Side-chain replacements in a minibinder against transport protein RbsD/FucU

The target was the transport protein RbsD/FucU from Actinomycetes.

Target sequence: MSPTERSPVLKGIDPVLDGDVLRALDRLGHSDRLIVADAHFPAYRLVDHVITLAVDVPRAVRAVCSVIDLDTVDAAVMMDSGAPLLDVQREILEAGALSEADASFVGRAEFYELAARAQVVLRTLEPRTWANVILSKGVTPTA

Starting binder sequence: TILQGIEIYEASDDPIVRKEYAAAFRIRLPKLERLLRRYARDPRFADSYRSVLAVYERLKRLLAQ

Structure prediction before any mutation:
């Protein structure tokens, strides 16, 4: 491996998105799901394909959404904490350019059931709880 | 996102595009109704209720035409 693997970050690509992440995102078809998970999420138990990222959840969501479009119908599934929208959840929605209307909020058991069907989890270092989000790749019709 | 979908729908002359987005919006409406019921009558959720209601009513008007 060359020290200059010539590796400034790719032009136009968020530096959070390394080759492993980009490959995983490229493999998603319409309506396929990925998880961006906080540090508490049981990623290795629930999902076969785990990639770890040294950022928080909102930062990872911003990076992912810079290269994929989200589904119109089911853009995001988030966890229902039983309280009004948490600060971290607001940050997540903002990072994805989403509103509360674009998200479904579900209990922990349902969240884990849905998460087990995802293609990949991006496991972050996010220490705040309730900070998991399932994103659905999709574009209902383009031009 | 729902707002992006509305923009595409309103800007398009293509009946196939409009039909597909309308179908997606109709799938989303019941999910918005569930959010509204969850937030209704609880002052802790007043901002959330108002935000979701605005989107819901906009979709309802768009689909009624």
């Amino acid at each position: 491996m060359s020290p200059t693997e010539r590796s400034p970050v790719l032009k136009g690509i968020d530096p959070v998105l390394d080759g492993d992440v980009l490959r995983a995102l490229d493999r998603l078809g319409h309506s396929d799901r990925l998880i961006v998970a906080d540090a508490h999420f049981p990623a290795y138990r629930l999902v076969d394909h785990v990639i770890t990222l040294a950022v928080d959840v909102p930062r990872a969501v911003r990076a992912v959404c810079s290269v994929i479009d989200l589904d119109t119908v089911d853009a995001a599934v988030m966890m229902d904490s039983g309280a009004p929208l948490l600060d971290v959840q607001r940050e997540i929605l903002e990072a994805g350019a989403l509103s509360e209307a674009d998200a479904s909020f579900v209990g922990r058991a349902e969240f884990y059931e849905l998460a087990a069907r995802a293609q990949v989890v991006l496991r972050t270092l996010e220490p705040r709880t309730w900070a998991n989000v399932i994103l659905s790749k999709g574009v209902t019709p383009t031009a | 996102t729902i707002l992006q979908g509305i923009e595409i729908y309103e800007a398009s002359d293509d009946p196939i595009v409009r039909k597909e987005y309308a179908a997606a919006f109709r799938i989303r409406l019941p999910k918005l109704e569930r959010l509204l019921r969850r937030y209704a009558r609880d002052p802790r959720f007043a901002d959330s209720y108002r935000s979701v209601l605005a989107v819901y009513e906009r979709l309802k008007r768009l689909l009624a035409q």

All structures and binding outcomes here were computed predictions, not measurements.

1. The first variant changed the binder's L to R at position 32, R to Y at 38 and V to R at 52. Predicted affinity declined from the working design, initially the starting binder. The new arginines hydrogen-bonded to the target backbone, R32 at A101 and R52 at E100 and A103. However, binder R28 lost its own bonds to A101 and A103, and Y38 gave up the salt bridge to target D80. The arginines may have competed with R28, though no replacement was tested alone.

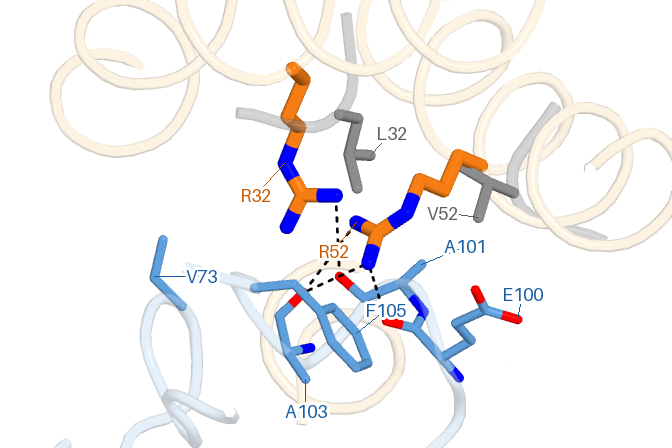
V to R at 52 and L to R at 32 near target E100, A101 and A103, with old side chains gray, new ones orange and target residues blue. The close-ups each come from a single predicted structure, whose polar contacts are dashed; the description keeps to bonds found in a majority of the models.

2. Versus the working design, E to A at position 20 was predicted to bind about equally well. This helix 2 glutamate had only grazed target P141, and alanine made no lasting contact, so the side chain seemed to contribute little. The replacement was not kept.

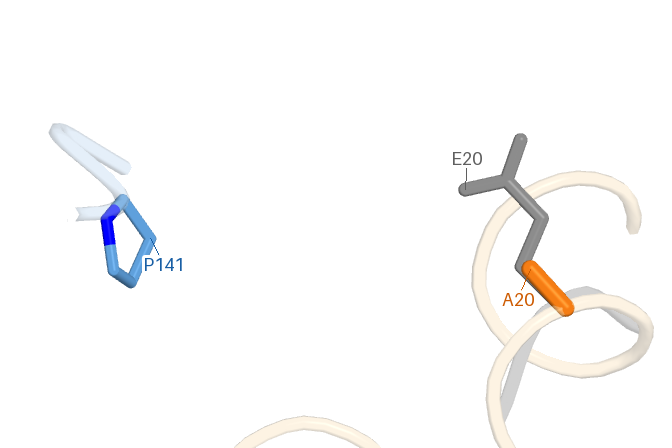
E to A at position 20, with target P141.

3. With F to Y at position 45, the modelled binding was about the same. This loop residue still lay against target A83 and P84, and tyrosine added a hydrogen bond to the A83 backbone. A new bond may gain little when its partners must first shed water. F45 stayed.

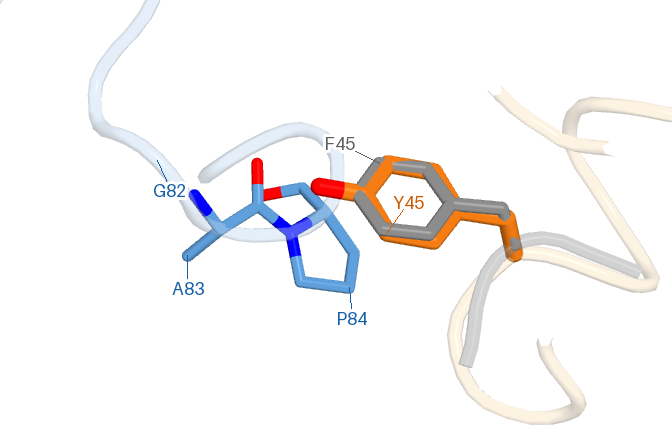
F to Y at position 45, with target G82, A83 and P84.

4. For A to I at position 24, the prediction was a decline in affinity. In helix 2, isoleucine turned a glancing contact into packing against target T72 and V73. Meanwhile, binder R28 and K31 lost their salt bridges to target D74, and R28 lost its bond to the A103 backbone. The branched side chain probably disturbed these polar neighbours.

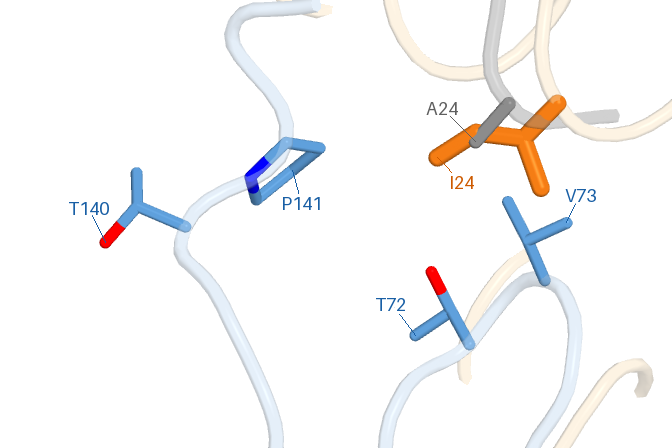
A to I at position 24, with target T72, V73 and T140.

5. Compared with the working design, R to H at position 28 was predicted to bind worse. From helix 2, arginine had hydrogen-bonded to target S104 and the backbone of V73, A101 and A103, rested against V73 and D102, and paired with D74. Histidine retained only the V73 packing and the A101 bond. It was probably too short, and too seldom charged, to sustain that network.

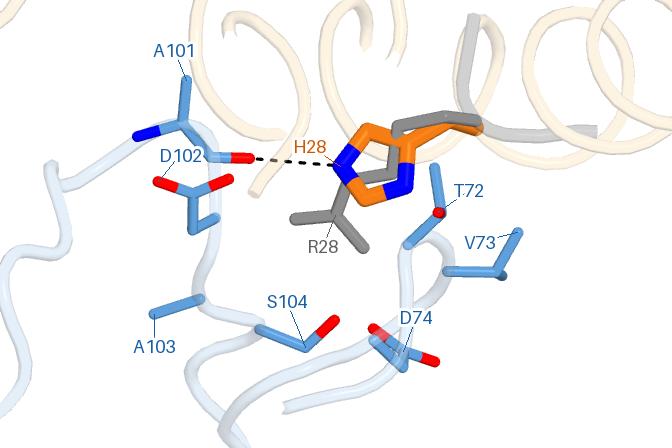
R to H at position 28, with target V73, D74, A101, A103 and S104.

6. With R to Y at position 28, the binder was expected to bind more weakly. Tyrosine leaned against target V73 and D74 and kept the A101 backbone bond, but lost the salt bridge and the other hydrogen bonds. The failure of both rings suggested that this site needed arginine's flexible reach and multiple donors.

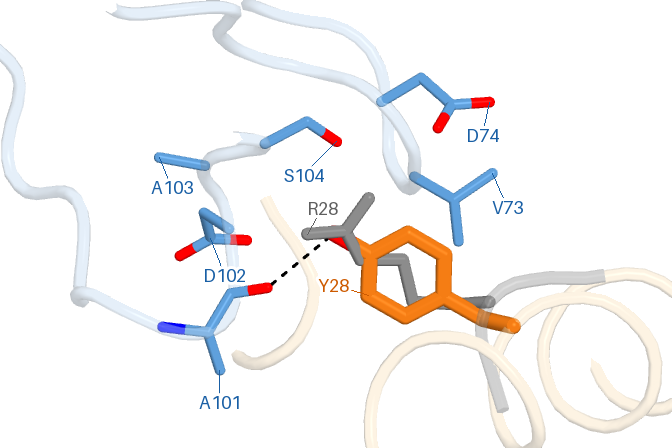
R to Y at position 28, with target V73, D74, A101, A103 and S104.

7. The next variant combined Y to I at position 21, L to P at 35 and R to P at 38. Predicted affinity fell steeply. Previously, Y21 had met target T140, L35 had brushed the stretch from E100 to F105, and R38 had paired with D80. The variant could not be placed reliably, so its contacts were unknown. Proline lacks the backbone NH that a helix needs, and two in helix 2 may have distorted it, although the loss of Y21 could also have mattered.

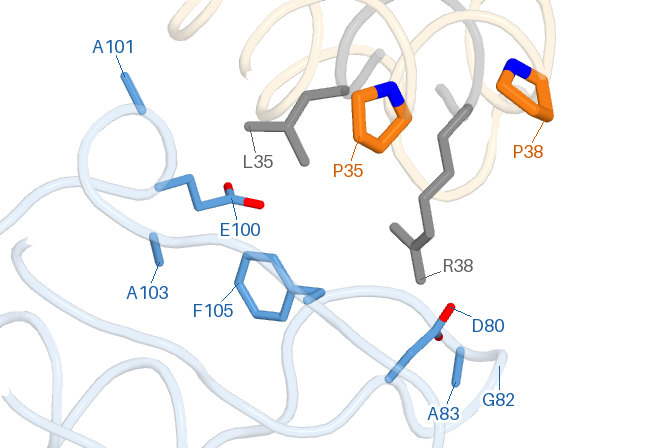
L to P at 35 and R to P at 38, overlaid on the earlier design's pose, with target D80, E100 and F105.

8. Against the working design, I to L at position 2, R to F at 44 and F to E at 45 together gave weaker predicted binding. In helix 1, L2 gained a backbone bond to target T72 and traded side-chain contact with D102 for V73. In the loop, F44 lost hold of target P84, while E45 left A83 and sat near the target's E100. Charge repulsion was a possible cause, but this variant could not separate the effects.

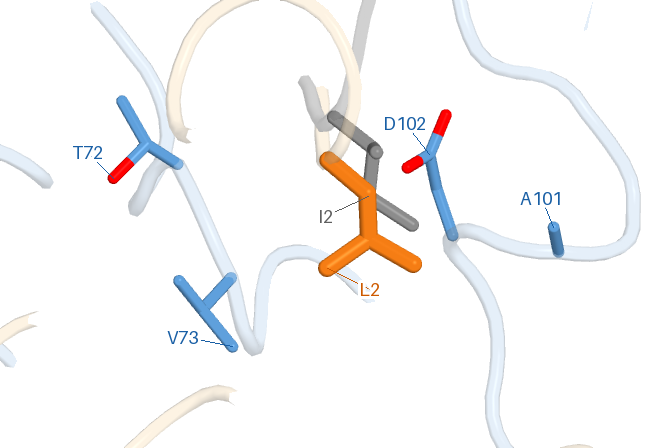
I to L at position 2, with target T72, V73, A101 and D102.

9. With T to S at position 1, the binder was predicted to bind better. Threonine had rested against target L98, whereas serine only skimmed D71, T72, A97, L98 and D102. These lighter contacts did not explain the gain, though losing a methyl group may have let the terminus settle differently. This variant became the working design.

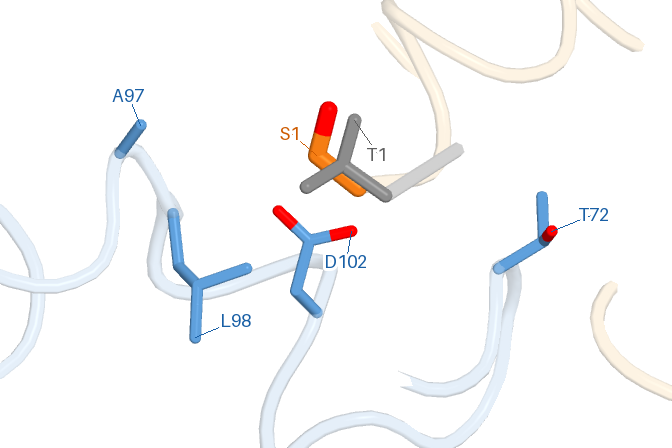
T to S at position 1, with target T72, A97, L98 and D102.

10. For F to E at position 45 alone, predicted affinity declined. Glutamate still touched target P84, but again lost A83 and brought a negative charge close to target E100. New contacts elsewhere, including binder L35 with target F105, did not compensate. Since tyrosine had been tolerated, this position seemed to prefer an uncharged ring.

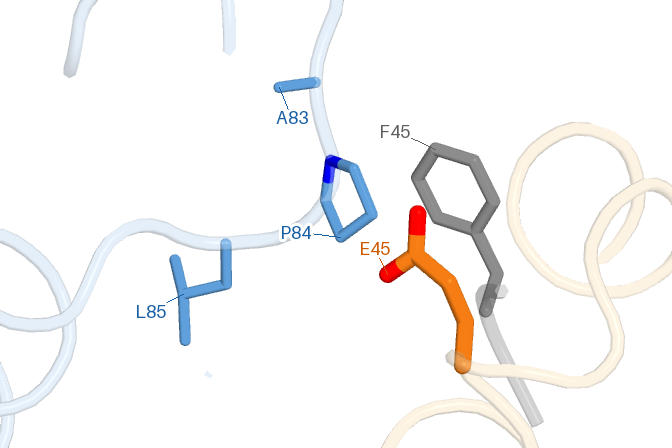
F to E at position 45, with target A83, P84 and L85.

11. Versus the working design, I to L at position 2, F to Y at 45 and S to L at 48 were together predicted to bind far worse. L2 lacked the backbone bond to target T72 that I2 now made, and Y45 exchanged packing against A83 for a backbone bond. In helix 3, L48 touched target L85 but could not replace serine's hydrogen bond to E100, and binder V52 also lost E100. Y45 had been neutral earlier, which cast more suspicion on the other replacements.

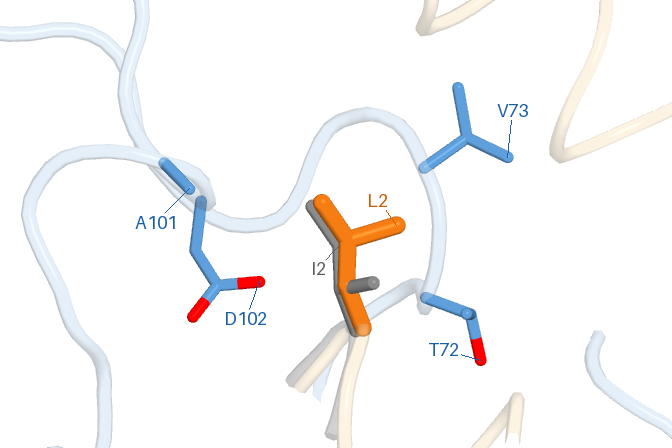
I to L at position 2, with target T72, V73, A101 and D102.

12. With Y to G at position 21, the expected binding was much weaker. In the working design, this tyrosine lay against target T72 and P141. Glycine held neither, and binder E20 lost contact with P141 too. Removing the ring probably cost buried surface, and glycine's flexibility may also have loosened helix 2.

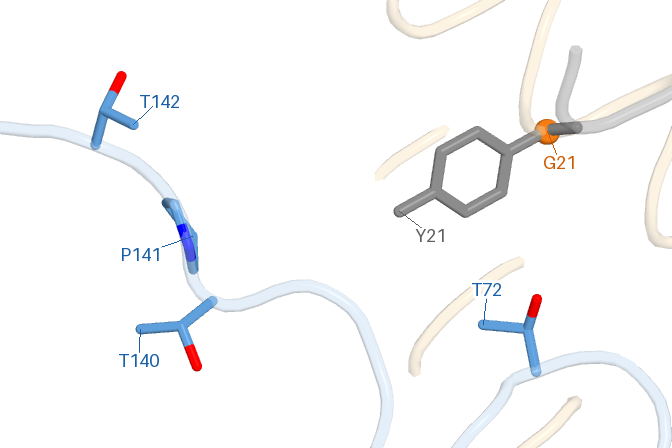
Y to G at position 21, with target T72, T140 and P141.

13. For S to H at position 48, the prediction was a large drop in affinity. Histidine preserved the hydrogen bond to target E100 and added packing against it, yet binder V52 again lost E100. Both larger residues tried here had accompanied that loss, suggesting that serine's small size mattered and a hydrogen bond alone was not enough.

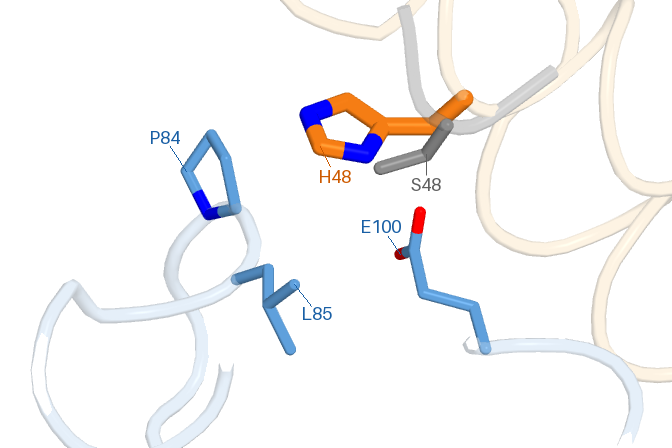
S to H at position 48, with target P84, L85 and E100.

14. Compared with the working design, I to P at position 2, F to H at 25 and R to M at 44 gave far worse predicted binding. I2 had made backbone bonds to target T72 and D102, F25 had covered V73, and R44 had touched P84. No trustworthy arrangement of the complex emerged. Proline cannot donate a backbone hydrogen bond and histidine is more polar than phenylalanine, but the cause remained unresolved.

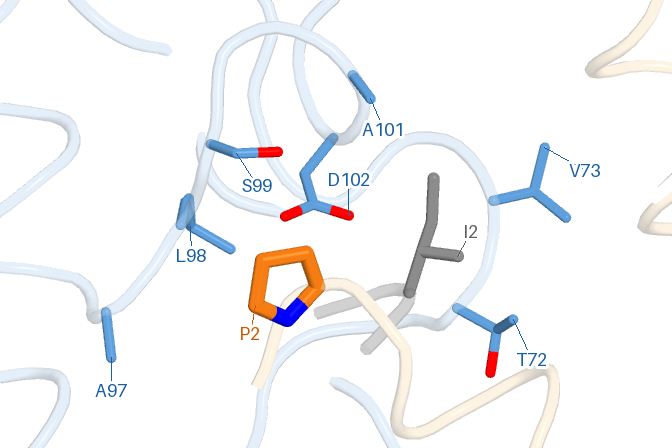
I to P at position 2, with target T72, A101 and D102.

15. With Q to R at position 4, L to M at 35 and R to E at 41, the binder was predicted to bind better. Positions 4 and 41 had no persistent target contact before or after. In helix 2, M35 settled against target E100 and F105, which leucine had only brushed. Binder Y39 gained packing against E100, while E20 and Y21 lost P141. Methionine's flexible reach offered a plausible explanation, but the charge changes could also have contributed. All three replacements entered the working design.

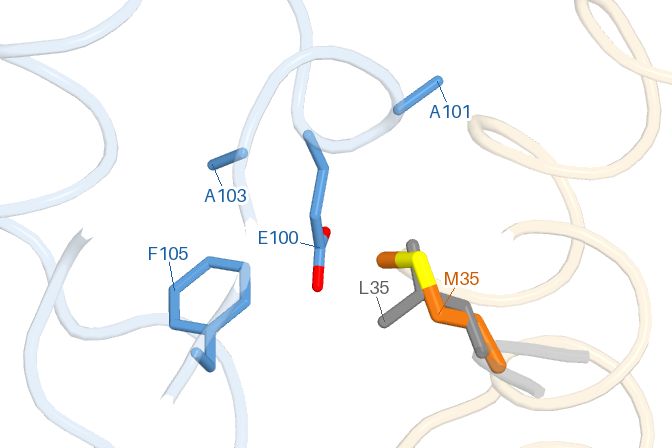
L to M at position 35, with target E100, A101, A103 and F105.

16. For R to Q at position 44, predicted affinity was essentially unchanged. Both side chains rested against target P84, suggesting that this loop contact did not need a positive charge. R44 was retained.

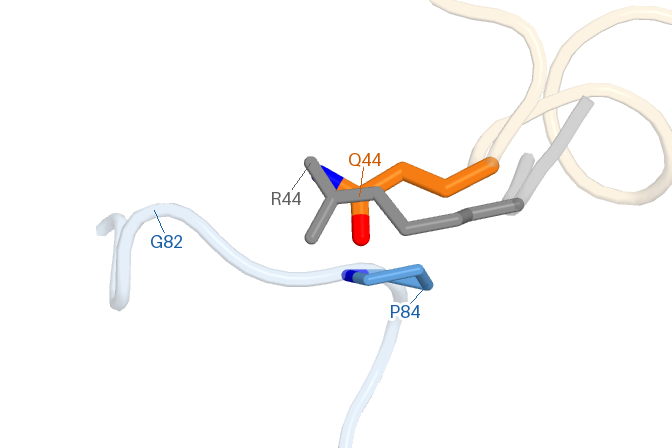
R to Q at position 44, with target G82 and P84.

The best design was variant 15, which carried S1, R4, M35 and E41. It had a confidently modelled interface and was predicted to bind far better than the starting binder.

Final binder sequence: SILRGIEIYEASDDPIVRKEYAAAFRIRLPKLERMLRRYAEDPRFADSYRSVLAVYERLKRLLAQ

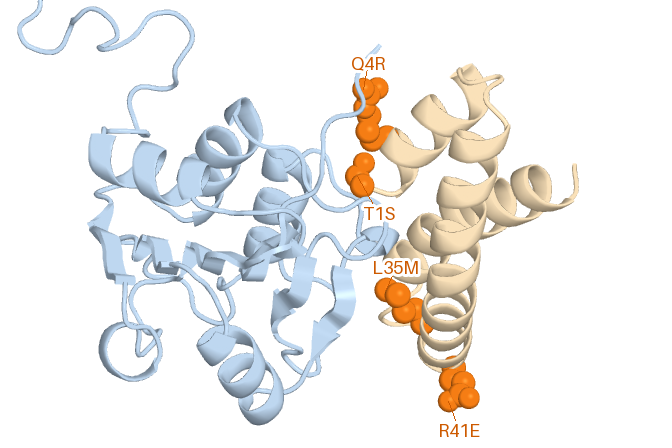
The whole final complex, with the target pale blue, the binder pale orange and side chains that differ from the start as orange spheres.

Against this target, the predictions favored arginine at binder position 28, bonding to target S104 and the backbone of V73, A101 and A103. Around target E100, they favored a small serine at 48, alongside binder Y39, V52 and possibly M35. Binder I2, L32, V52 and V55 supplied nonpolar cover for target A101. Serine was preferred over threonine at position 1, where the final model had the backbones of binder S1 and I2 bonded to target D71 and T72. Tyrosine at 21 and phenylalanine at 25 met target T72 and V73, while either aromatic residue suited position 45 beside A83 and P84. Positions 20 and 44 each tolerated a shorter, neutral side chain.

The predictions disfavored extra bulk at 24 or 48, rings at 28, glycine at 21 and a negative charge at 45. With less certainty, because they were tested only in combinations, they also disfavored extra arginines at 32 and 52 and prolines at 2, 35 and 38.